Antibody variants against an Acinetobacter TIR domain-containing protein

The target is a TIR domain-containing protein from Acinetobacter.

Target sequence: MKIFISYTLRDKTLTSQDFNKIIEQLKGHNIFIHFFNSDIDSHKKIREKILESDILLLVKTELTFQSKWVLDELTIANKAKIPIFFTTIEDIRNH

Starting antibody Fv: VH: QVQLVQSGAEVKKPGASVKVSCKAFGYTFIYYTIHWVRQAPGQGLEWVGHISPRTGKTNYAQKFQGRVTMTRDTSISTAYMELSRLRSDDTAVYYCARTGPPESELAIWGQGTMVTVSS VL: DIQMTQSPSSVSASVGDRVTIACRASESIYFYLNWYQQRPGKAPQLLIYAADDLESGVPSRFSGSGSGTDFTLTINSLQPEDFATYYCQQDYDSPYTFGGGTKLEIK

The two are predicted to dock like this:
Amino acid sequence: MKIFISYTLRDKTLTSQDFNKIIEQLKGHNIFIHFFNSDIDSHKKIREKILESDILLLVKTELTFQSKWVLDELTIANKAKIPIFFTTIEDIRNH
Amino acid sequence: QVQLVQSGAEVKKPGASVKVSCKAFGYTFIYYTIHWVRQAPGQGLEWVGHISPRTGKTNYAQKFQGRVTMTRDTSISTAYMELSRLRSDDTAVYYCARTGPPESELAIWGQGTMVTVSS
Amino acid sequence: DIQMTQSPSSVSASVGDRVTIACRASESIYFYLNWYQQRPGKAPQLLIYAADDLESGVPSRFSGSGSGTDFTLTINSLQPEDFATYYCQQDYDSPYTFGGGTKLEIK
Repeated sequence: MKIFISYTLRDKTLTSQDFNKIIEQLKGHNIFIHFFNSDIDSHKKIREKILESDILLLVKTELTFQSKWVLDELTIANKAKIPIFFTTIEDIRNH
Repeated sequence: QVQLVQSGAEVKKPGASVKVSCKAFGYTFIYYTIHWVRQAPGQGLEWVGHISPRTGKTNYAQKFQGRVTMTRDTSISTAYMELSRLRSDDTAVYYCARTGPPESELAIWGQGTMVTVSS
Repeated sequence: DIQMTQSPSSVSASVGDRVTIACRASESIYFYLNWYQQRPGKAPQLLIYAADDLESGVPSRFSGSGSGTDFTLTINSLQPEDFATYYCQQDYDSPYTFGGGTKLEIK
């Protein structure tokens, strides 16, 4: 399964260790996290990655819905009928 | 205080190379992309390219591909732009600029470096 | 490459006037549009990002609007310090092209 991870660093709560936990928890799937793919440097290419995905997983933090970029990613997934799932930083760290 | 400080003005002959430096202060250098933008006298802004200080990966405007090299030295929080085979129409002020937050907007600019190419 | 077209190329206005500057993209760039102010002899400064979000410290007389291909920068109640050149820039796709600029001059 191709999974796009949507997140924001705006509130400075997510760390590289959190992203590594996400990868381990979703072992066996094809995970896209822009944090580990910084050579993808355009919003156009990010949109293409969403459209290629089977699901979008949103990692909610305090300022998630203040990110215009996260909101755009959710809009893309919704219009393309890509299922959107949520998790929290607490769920990631406790599992 | 967050700032970018660039190296001084350069006068070069056609066919030479120039290397402009951009030293970062007041923030964690590897967290933000550095862009290079130039402005010929009396003209508009032109995007040259950018570099990720974290990875060293670059992306250049096609016009400069093959003539520009962007590098960085994370130990001294400094980015570099080298332009080779200079021509008179490379005469411009060269700016470095740092991204956001929240994203790719150019929030912090260096003071600019004038590069003059003349015989 | 995404081409950015600004209009007008120059405008003359008086202190207290309302000024609008247009920027058009050659293809949809959604909201990925920034506005910069450049005073003579100075580096550009970010005014607006994401089409309509004011950068910290920018006076509220500046505003941005638009999405897709057509964008507008508006300056309400023009002040002496606002006489400068204004540039739009898209950051949707590389290369991150600028508009040609709009020079705002005092009448």

All structures and changes in binding described here are computed predictions, and none has been confirmed by measurement.

1. Heavy Thr33 goes to Gly and light Tyr49 to Leu, numbering each chain sequentially. The threonine has no stable contact with the target, while the tyrosine, a framework residue, rests against target Trp69. Scoring the pair suggests better predicted binding, and both edits are carried forward. Light Leu49 still meets the tryptophan, heavy Gly33 makes no lasting contact, and light Asp93 stops packing against target Ser42. An aliphatic side chain seems sufficient beside the tryptophan, but the contacts do not explain the gain or assign it to either edit.

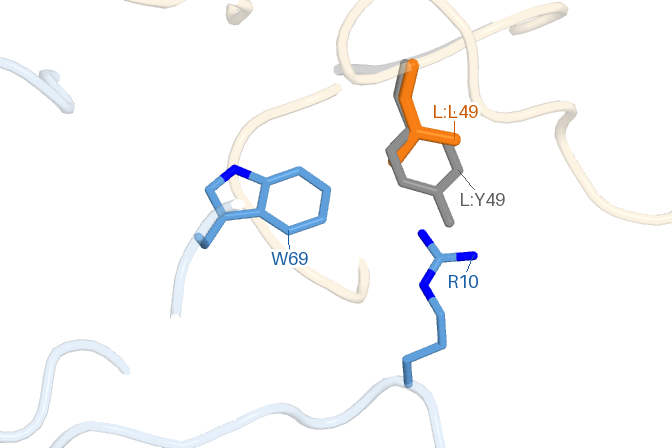
Light Tyr49 to Leu beside target Arg10 and Trp69, with the old side chain overlaid on the new pose in gray, the new one in orange and target residues in blue. In every panel, a dashed line is a polar contact in that particular model; the text goes by what most predictions agree on, which may be fewer bonds.

2. Heavy Ser104, in CDR-H3, goes to Leu. The serine hydrogen-bonds to target His43. Our model estimates that the edit boosts binding, and it joins the best design so far. The leucine lies against target His34, Ser42 and His43. Elsewhere, heavy Tyr31 reaches target Phe36 and light Tyr32 engages target Arg47, while light Asp93 loses a hydrogen bond to target Ser42 and light Tyr96 loses packing with target Asp41. Covering the two histidines with a nonpolar side chain is probably worth more than the serine's hydrogen bond.

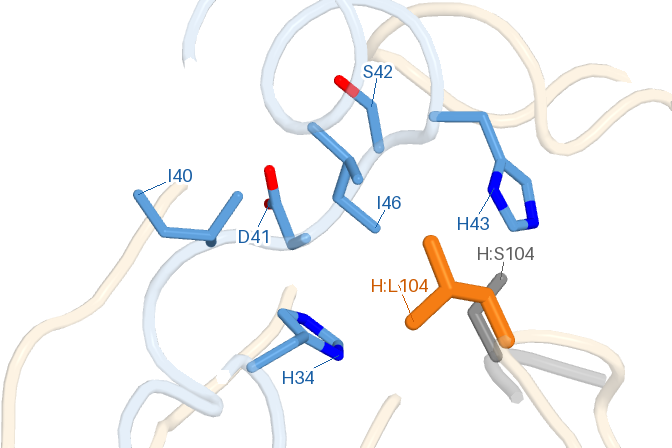
Heavy Ser104 to Leu among target His34, Ser42, His43 and their neighbors.

3. Light Tyr92 goes to His and light Asp93 to Trp, both in CDR-L3. The tyrosine holds target His43 and Lys44 through packing and backbone hydrogen bonds, and the aspartate forms a salt bridge with that lysine. This variant is predicted to show weaker binding than the best design so far, and it is set aside. Light His92 keeps the backbone bonds but not the packing against target His43. Light Trp93 spreads over target Ser42, Lys44 and Lys45 without offering a charge. Target Asp39 also trades its salt bridge with heavy Lys57 for hydrogen bonds to heavy Ser52 and Thr55. The lost charge pairs may outweigh the added surface, though neither edit is tested alone.

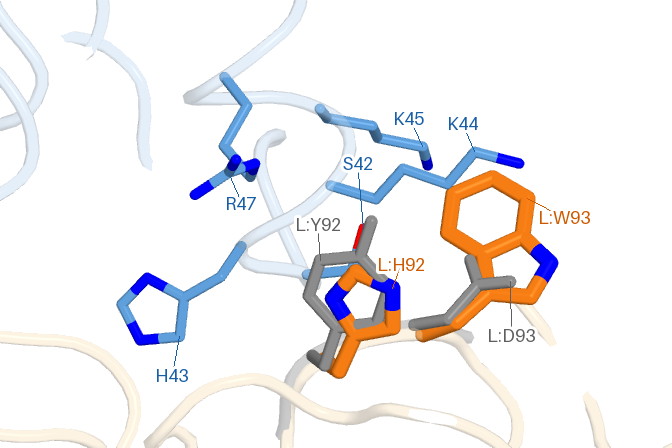
Light Tyr92 to His and light Asp93 to Trp along target Ser42, His43, Lys44 and Lys45.

4. Light Asp53 goes to Glu and light Tyr92 to Phe. The aspartate, in CDR-L2, pairs with target Arg10, and the tyrosine lies along target His43 and Lys44. Scoring suggests that predicted binding is unchanged, so neither edit is kept. The glutamate preserves the salt bridge and also touches target Lys68, while the phenylalanine reproduces the tyrosine's packing and backbone bonds. The hydroxyl at light position 92 therefore looks dispensable.

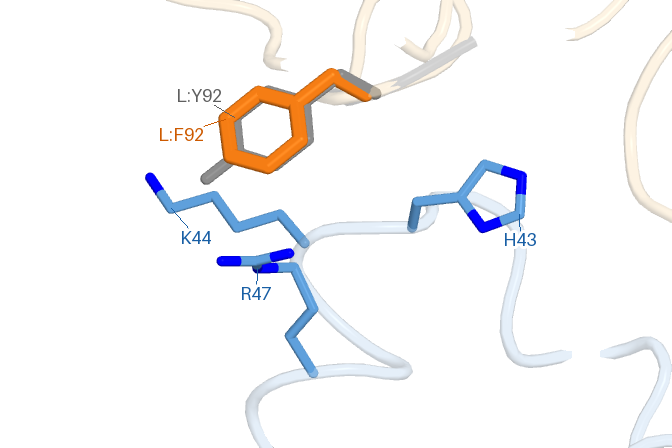
Light Tyr92 to Phe with target His43, Lys44 and Arg47.

5. Heavy Asn59, in CDR-H2, goes to Arg. The asparagine hydrogen-bonds to target Asp41. Our model estimates that the edit does not change binding, and the asparagine stays. The arginine forms a salt bridge with the same aspartate but brings its positive charge close to target Lys45, so attraction and repulsion may cancel. A new contact between heavy Arg54 and target Phe36 brings no evident net benefit.

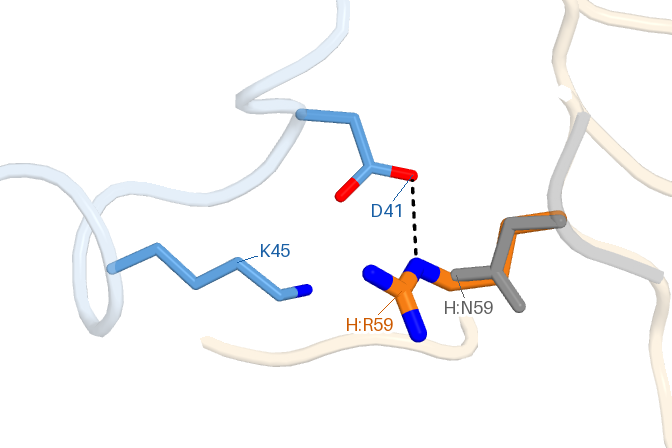
Heavy Asn59 to Arg near target Asp41 and Lys45.

6. Heavy Tyr32 goes to Phe and light Tyr32 to Ala, each in its chain's first CDR. The heavy tyrosine has no persistent target contact, whereas the light one lies against target His43, Arg47 and Trp69 and hydrogen-bonds to target Arg47 and Asp72. The variant is expected to bind on par with the best design so far, and it is not adopted. Light Ala32 retains only target Trp69, which heavy Pro102 and light Leu49 no longer cover. Heavy Phe32 grazes target Ser38, heavy Leu104 reaches target Ile46, and heavy Arg54 meets target Phe36. These gains might compensate, but the contacts do not readily explain why so much can be lost at no apparent cost.

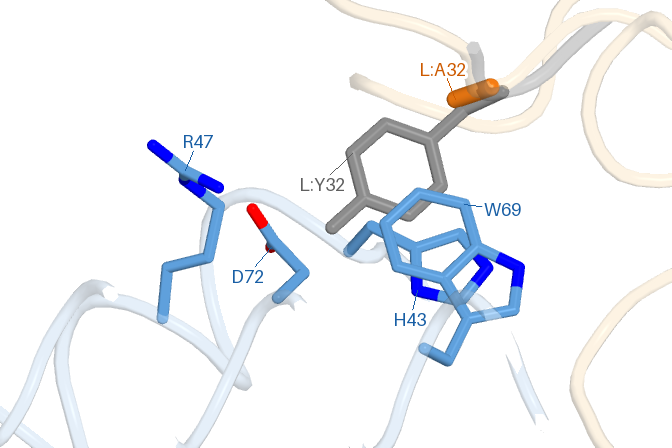
Light Tyr32 to Ala facing target His43, Arg47, Trp69 and Asp72.

7. Heavy Lys57 goes to Tyr and heavy Glu103 to Gln. The lysine, in CDR-H2, forms a salt bridge with target Asp39, and the glutamate, in CDR-H3, rests against target His43 and Trp69. Scoring the two edits suggests no change in computed binding, and both are left out. The tyrosine still touches target Asp39 and hydrogen-bonds to target Lys45, while heavy His50 gains a hydrogen bond to target Asp41. These bonds may make up for the salt bridge. The glutamine keeps the glutamate's contacts, which hints that shape matters more than charge there.

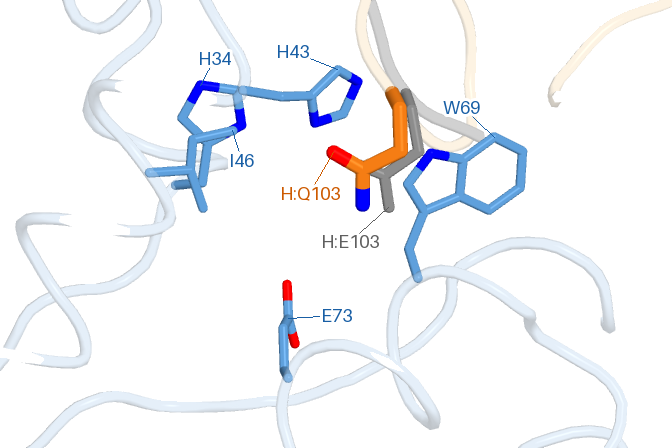
Heavy Glu103 to Gln with target His43, Trp69 and nearby residues.

8. Heavy Arg54 goes to Gly and light Ser94 to Thr. The arginine, in CDR-H2, hydrogen-bonds to the backbone of target Phe36, and the serine, in CDR-L3, only brushes target Asp41 and Ser42. Our model estimates that the pair boosts binding, and this becomes the best design so far. Light Thr94 now sits against target Asp41, which also gains a hydrogen bond from heavy His50, while heavy Gly54 has no stable contact. The threonine's extra methyl may improve the fit around the aspartate, or the glycine may relax its loop, but the two effects cannot be separated.

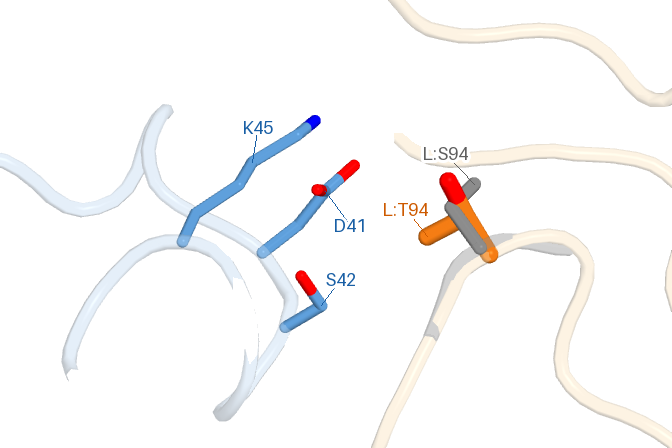
Light Ser94 to Thr beside target Asp41, Ser42 and Lys45.

9. Heavy Tyr31 goes to Arg and heavy Leu104 to Tyr. The old tyrosine, in CDR-H1, covers target Ser16, Phe35 and Phe36, and the leucine meets target His34, Ser42 and His43. This variant is expected to show weaker binding than the best design so far and is dropped. Heavy Arg31 keeps only target Phe35. Heavy Tyr104 hydrogen-bonds to target His34 and extends the leucine's contacts to target Ile40, Asp41 and Ile46, while light Tyr32 loses its packing with target Arg47. More contact need not mean a better fit: the larger ring may crowd the site, or the arginine may be a poor partner for the phenylalanines.

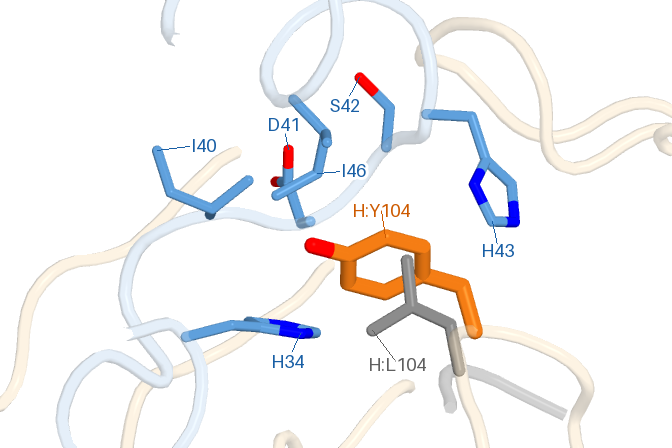
Heavy Leu104 to Tyr among target His34, Ile40, Asp41, Ser42, His43 and Ile46.

10. Light Leu49, which leans on target Trp69, goes to Ile. Scoring this edit suggests no change in predicted binding, and the leucine remains. The isoleucine meets the same tryptophan, so the position seems indifferent to where the nonpolar side chain branches.

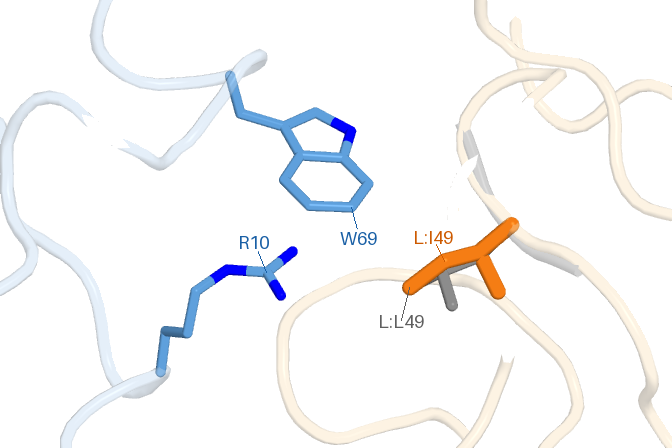
Light Leu49 to Ile beside target Arg10 and Trp69.

11. Heavy Tyr31 goes to Asn and heavy Leu104 to Ser. The tyrosine spans target Ser16, Phe35 and Phe36, and the leucine covers target His34, Ser42 and His43. Our model estimates that these edits greatly diminish binding, and neither is retained. The asparagine touches only target Phe35, and the serine offers just a hydrogen bond to target His43. Small polar side chains probably leave both patches poorly covered, although this variant alone cannot apportion the loss.

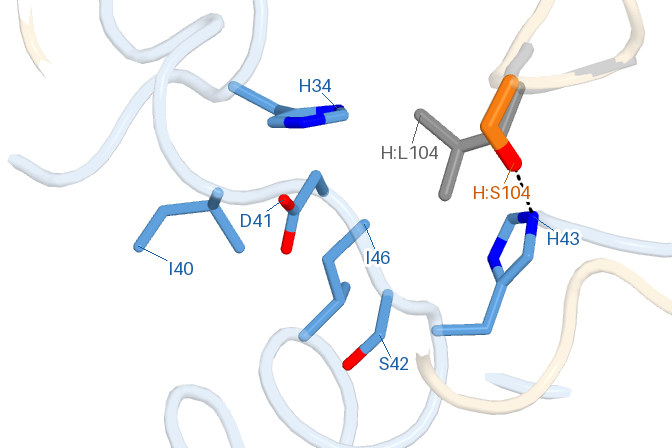
Heavy Leu104 to Ser with target His34, Ser42, His43 and surrounding residues.

12. Heavy Leu104 goes to Pro and light Thr94 to Ser. The leucine sits against target His34, Ser42 and His43, and the threonine against target Asp41. The variant is predicted to show far weaker binding than the best design so far, and it is discarded. The proline makes no lasting contact, and the serine only skims target Asp41 and Ser42. Heavy His50 also loses its hydrogen bond to target Asp41, and heavy Glu103 comes away from target His43. Both edits thin the packing on one target segment, and proline may additionally distort CDR-H3.

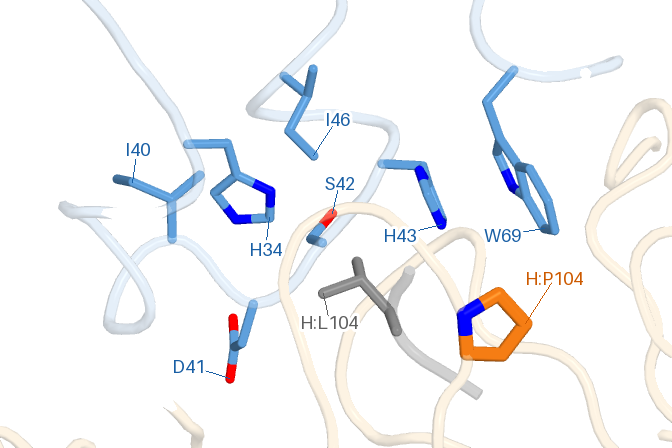
Heavy Leu104 to Pro near target His34, Ser42, His43 and Trp69.

13. Heavy His50 goes to Arg and light Leu49 to Gly. The histidine, in CDR-H2, touches target Asp39 and Asp41 and hydrogen-bonds to the latter, while the leucine contacts target Trp69. Scoring suggests that computed binding stays about the same, so the edits are not taken up. The arginine forms a salt bridge with target Asp41 and a hydrogen bond to the backbone of target Ser38. The glycine hardly reaches the tryptophan, which loses heavy Pro102 and light Phe31 as partners but gains heavy Glu105. A favorable charge pair may offset the reduced packing, or both edits may matter little.

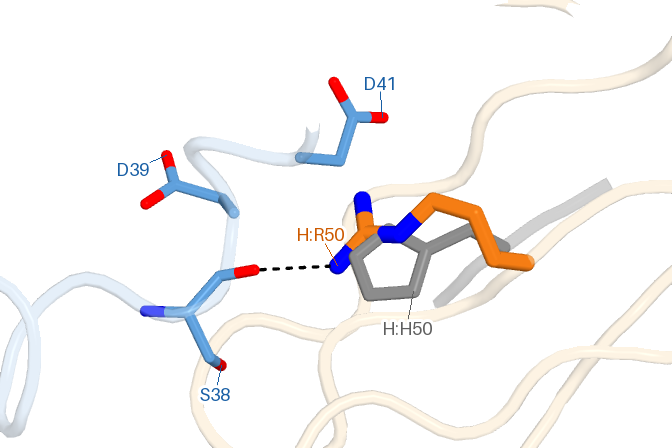
Heavy His50 to Arg facing target Ser38, Asp39 and Asp41.

14. Heavy Leu104, which contacts target His34, Ser42 and His43, goes to Ser with no other edit. Our model estimates that this diminishes binding, and the leucine is kept. The serine again hydrogen-bonds to target His43, and light Tyr32 loses contact with target Trp69. The result mirrors variant 2 and supports the value of nonpolar packing here. Because the predicted loss is smaller than in variant 11, heavy Tyr31 to Asn appears to carry a cost of its own.

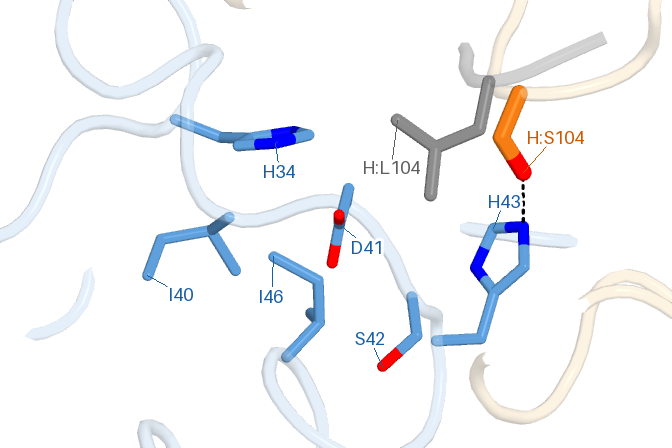
Heavy Leu104 to Ser beside target His34, Ser42, His43 and Ile46.

15. Heavy Pro102 goes to Trp and heavy Leu104 to Asn, both in CDR-H3. The proline rests against target Arg10 and Trp69, and the leucine against target His34, Ser42 and His43. This variant is expected to bind much more weakly than the best design so far and is not kept. Heavy Trp102 keeps target Arg10, reaches target Tyr7 and hydrogen-bonds through its backbone to target His34, but leaves target Trp69. Heavy Asn104 touches target Ser42 and His43, hydrogen-bonding to the latter, but no longer covers target His34. Losing the proline's rigidity and the leucine's nonpolar surface could both contribute.

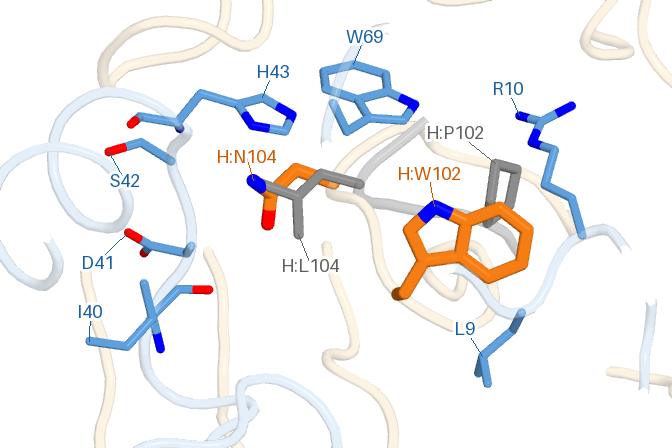
Heavy Pro102 to Trp and heavy Leu104 to Asn with target Arg10, Ser42, His43 and Trp69.

The best design overall is variant 8, which is predicted to bind far better than the start. It carries heavy Thr33 to Gly, Arg54 to Gly and Ser104 to Leu, together with light Tyr49 to Leu and Ser94 to Thr.

Final sequence: VH: QVQLVQSGAEVKKPGASVKVSCKAFGYTFIYYGIHWVRQAPGQGLEWVGHISPGTGKTNYAQKFQGRVTMTRDTSISTAYMELSRLRSDDTAVYYCARTGPPELELAIWGQGTMVTVSS VL: DIQMTQSPSSVSASVGDRVTIACRASESIYFYLNWYQQRPGKAPQLLILAADDLESGVPSRFSGSGSGTDFTLTINSLQPEDFATYYCQQDYDTPYTFGGGTKLEIK

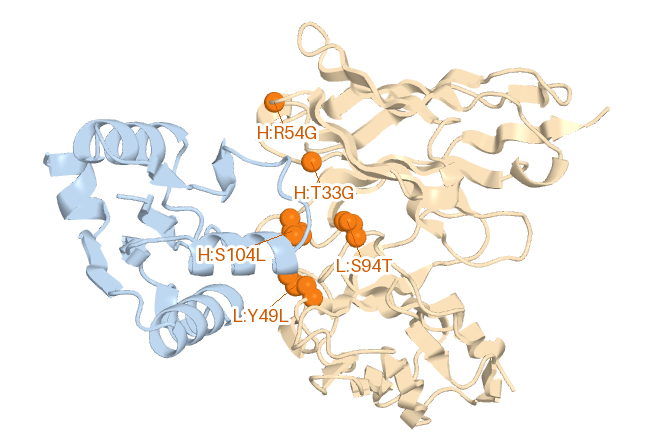
The final complex, with the target in pale blue, the antibody in pale orange and side chains that differ from the start as orange spheres.

The predictions most clearly favor a medium-sized nonpolar side chain at heavy position 104, against target His34, Ser42 and His43. Leucine outperforms serine there in single edits, and variants with tyrosine, proline or asparagine all fall behind, though each carries a second edit. The predictions also favor tyrosine at heavy position 31, where its ring covers target Phe35 and Phe36.

Around target Asp39 and Asp41, the favored design places hydrogen-bond donors and positive charge through heavy His50, Lys57 and Asn59, with light Thr94 alongside. Variants that add arginine at heavy position 50 or 59 bring no predicted gain. The target's basic residues meet acidic ones: light Asp52 pairs with target Lys68, light Asp53 with target Arg10, and light Asp93 with target Lys44. At light position 92, either tyrosine or phenylalanine lies along target His43 and Lys44 while the backbones hydrogen-bond.

Target Trp69 is surrounded by heavy Pro102 and Glu103 and light Phe31, Tyr32, Leu49 and Ala50, but this patch looks more forgiving, since paired edits that shrink light position 32 or 49 leave predicted binding level. The predictions argue against small polar residues at heavy positions 31 and 104 and, less certainly, against trading a salt bridge or a snug fit for a bulky ring simply because it touches more of the target.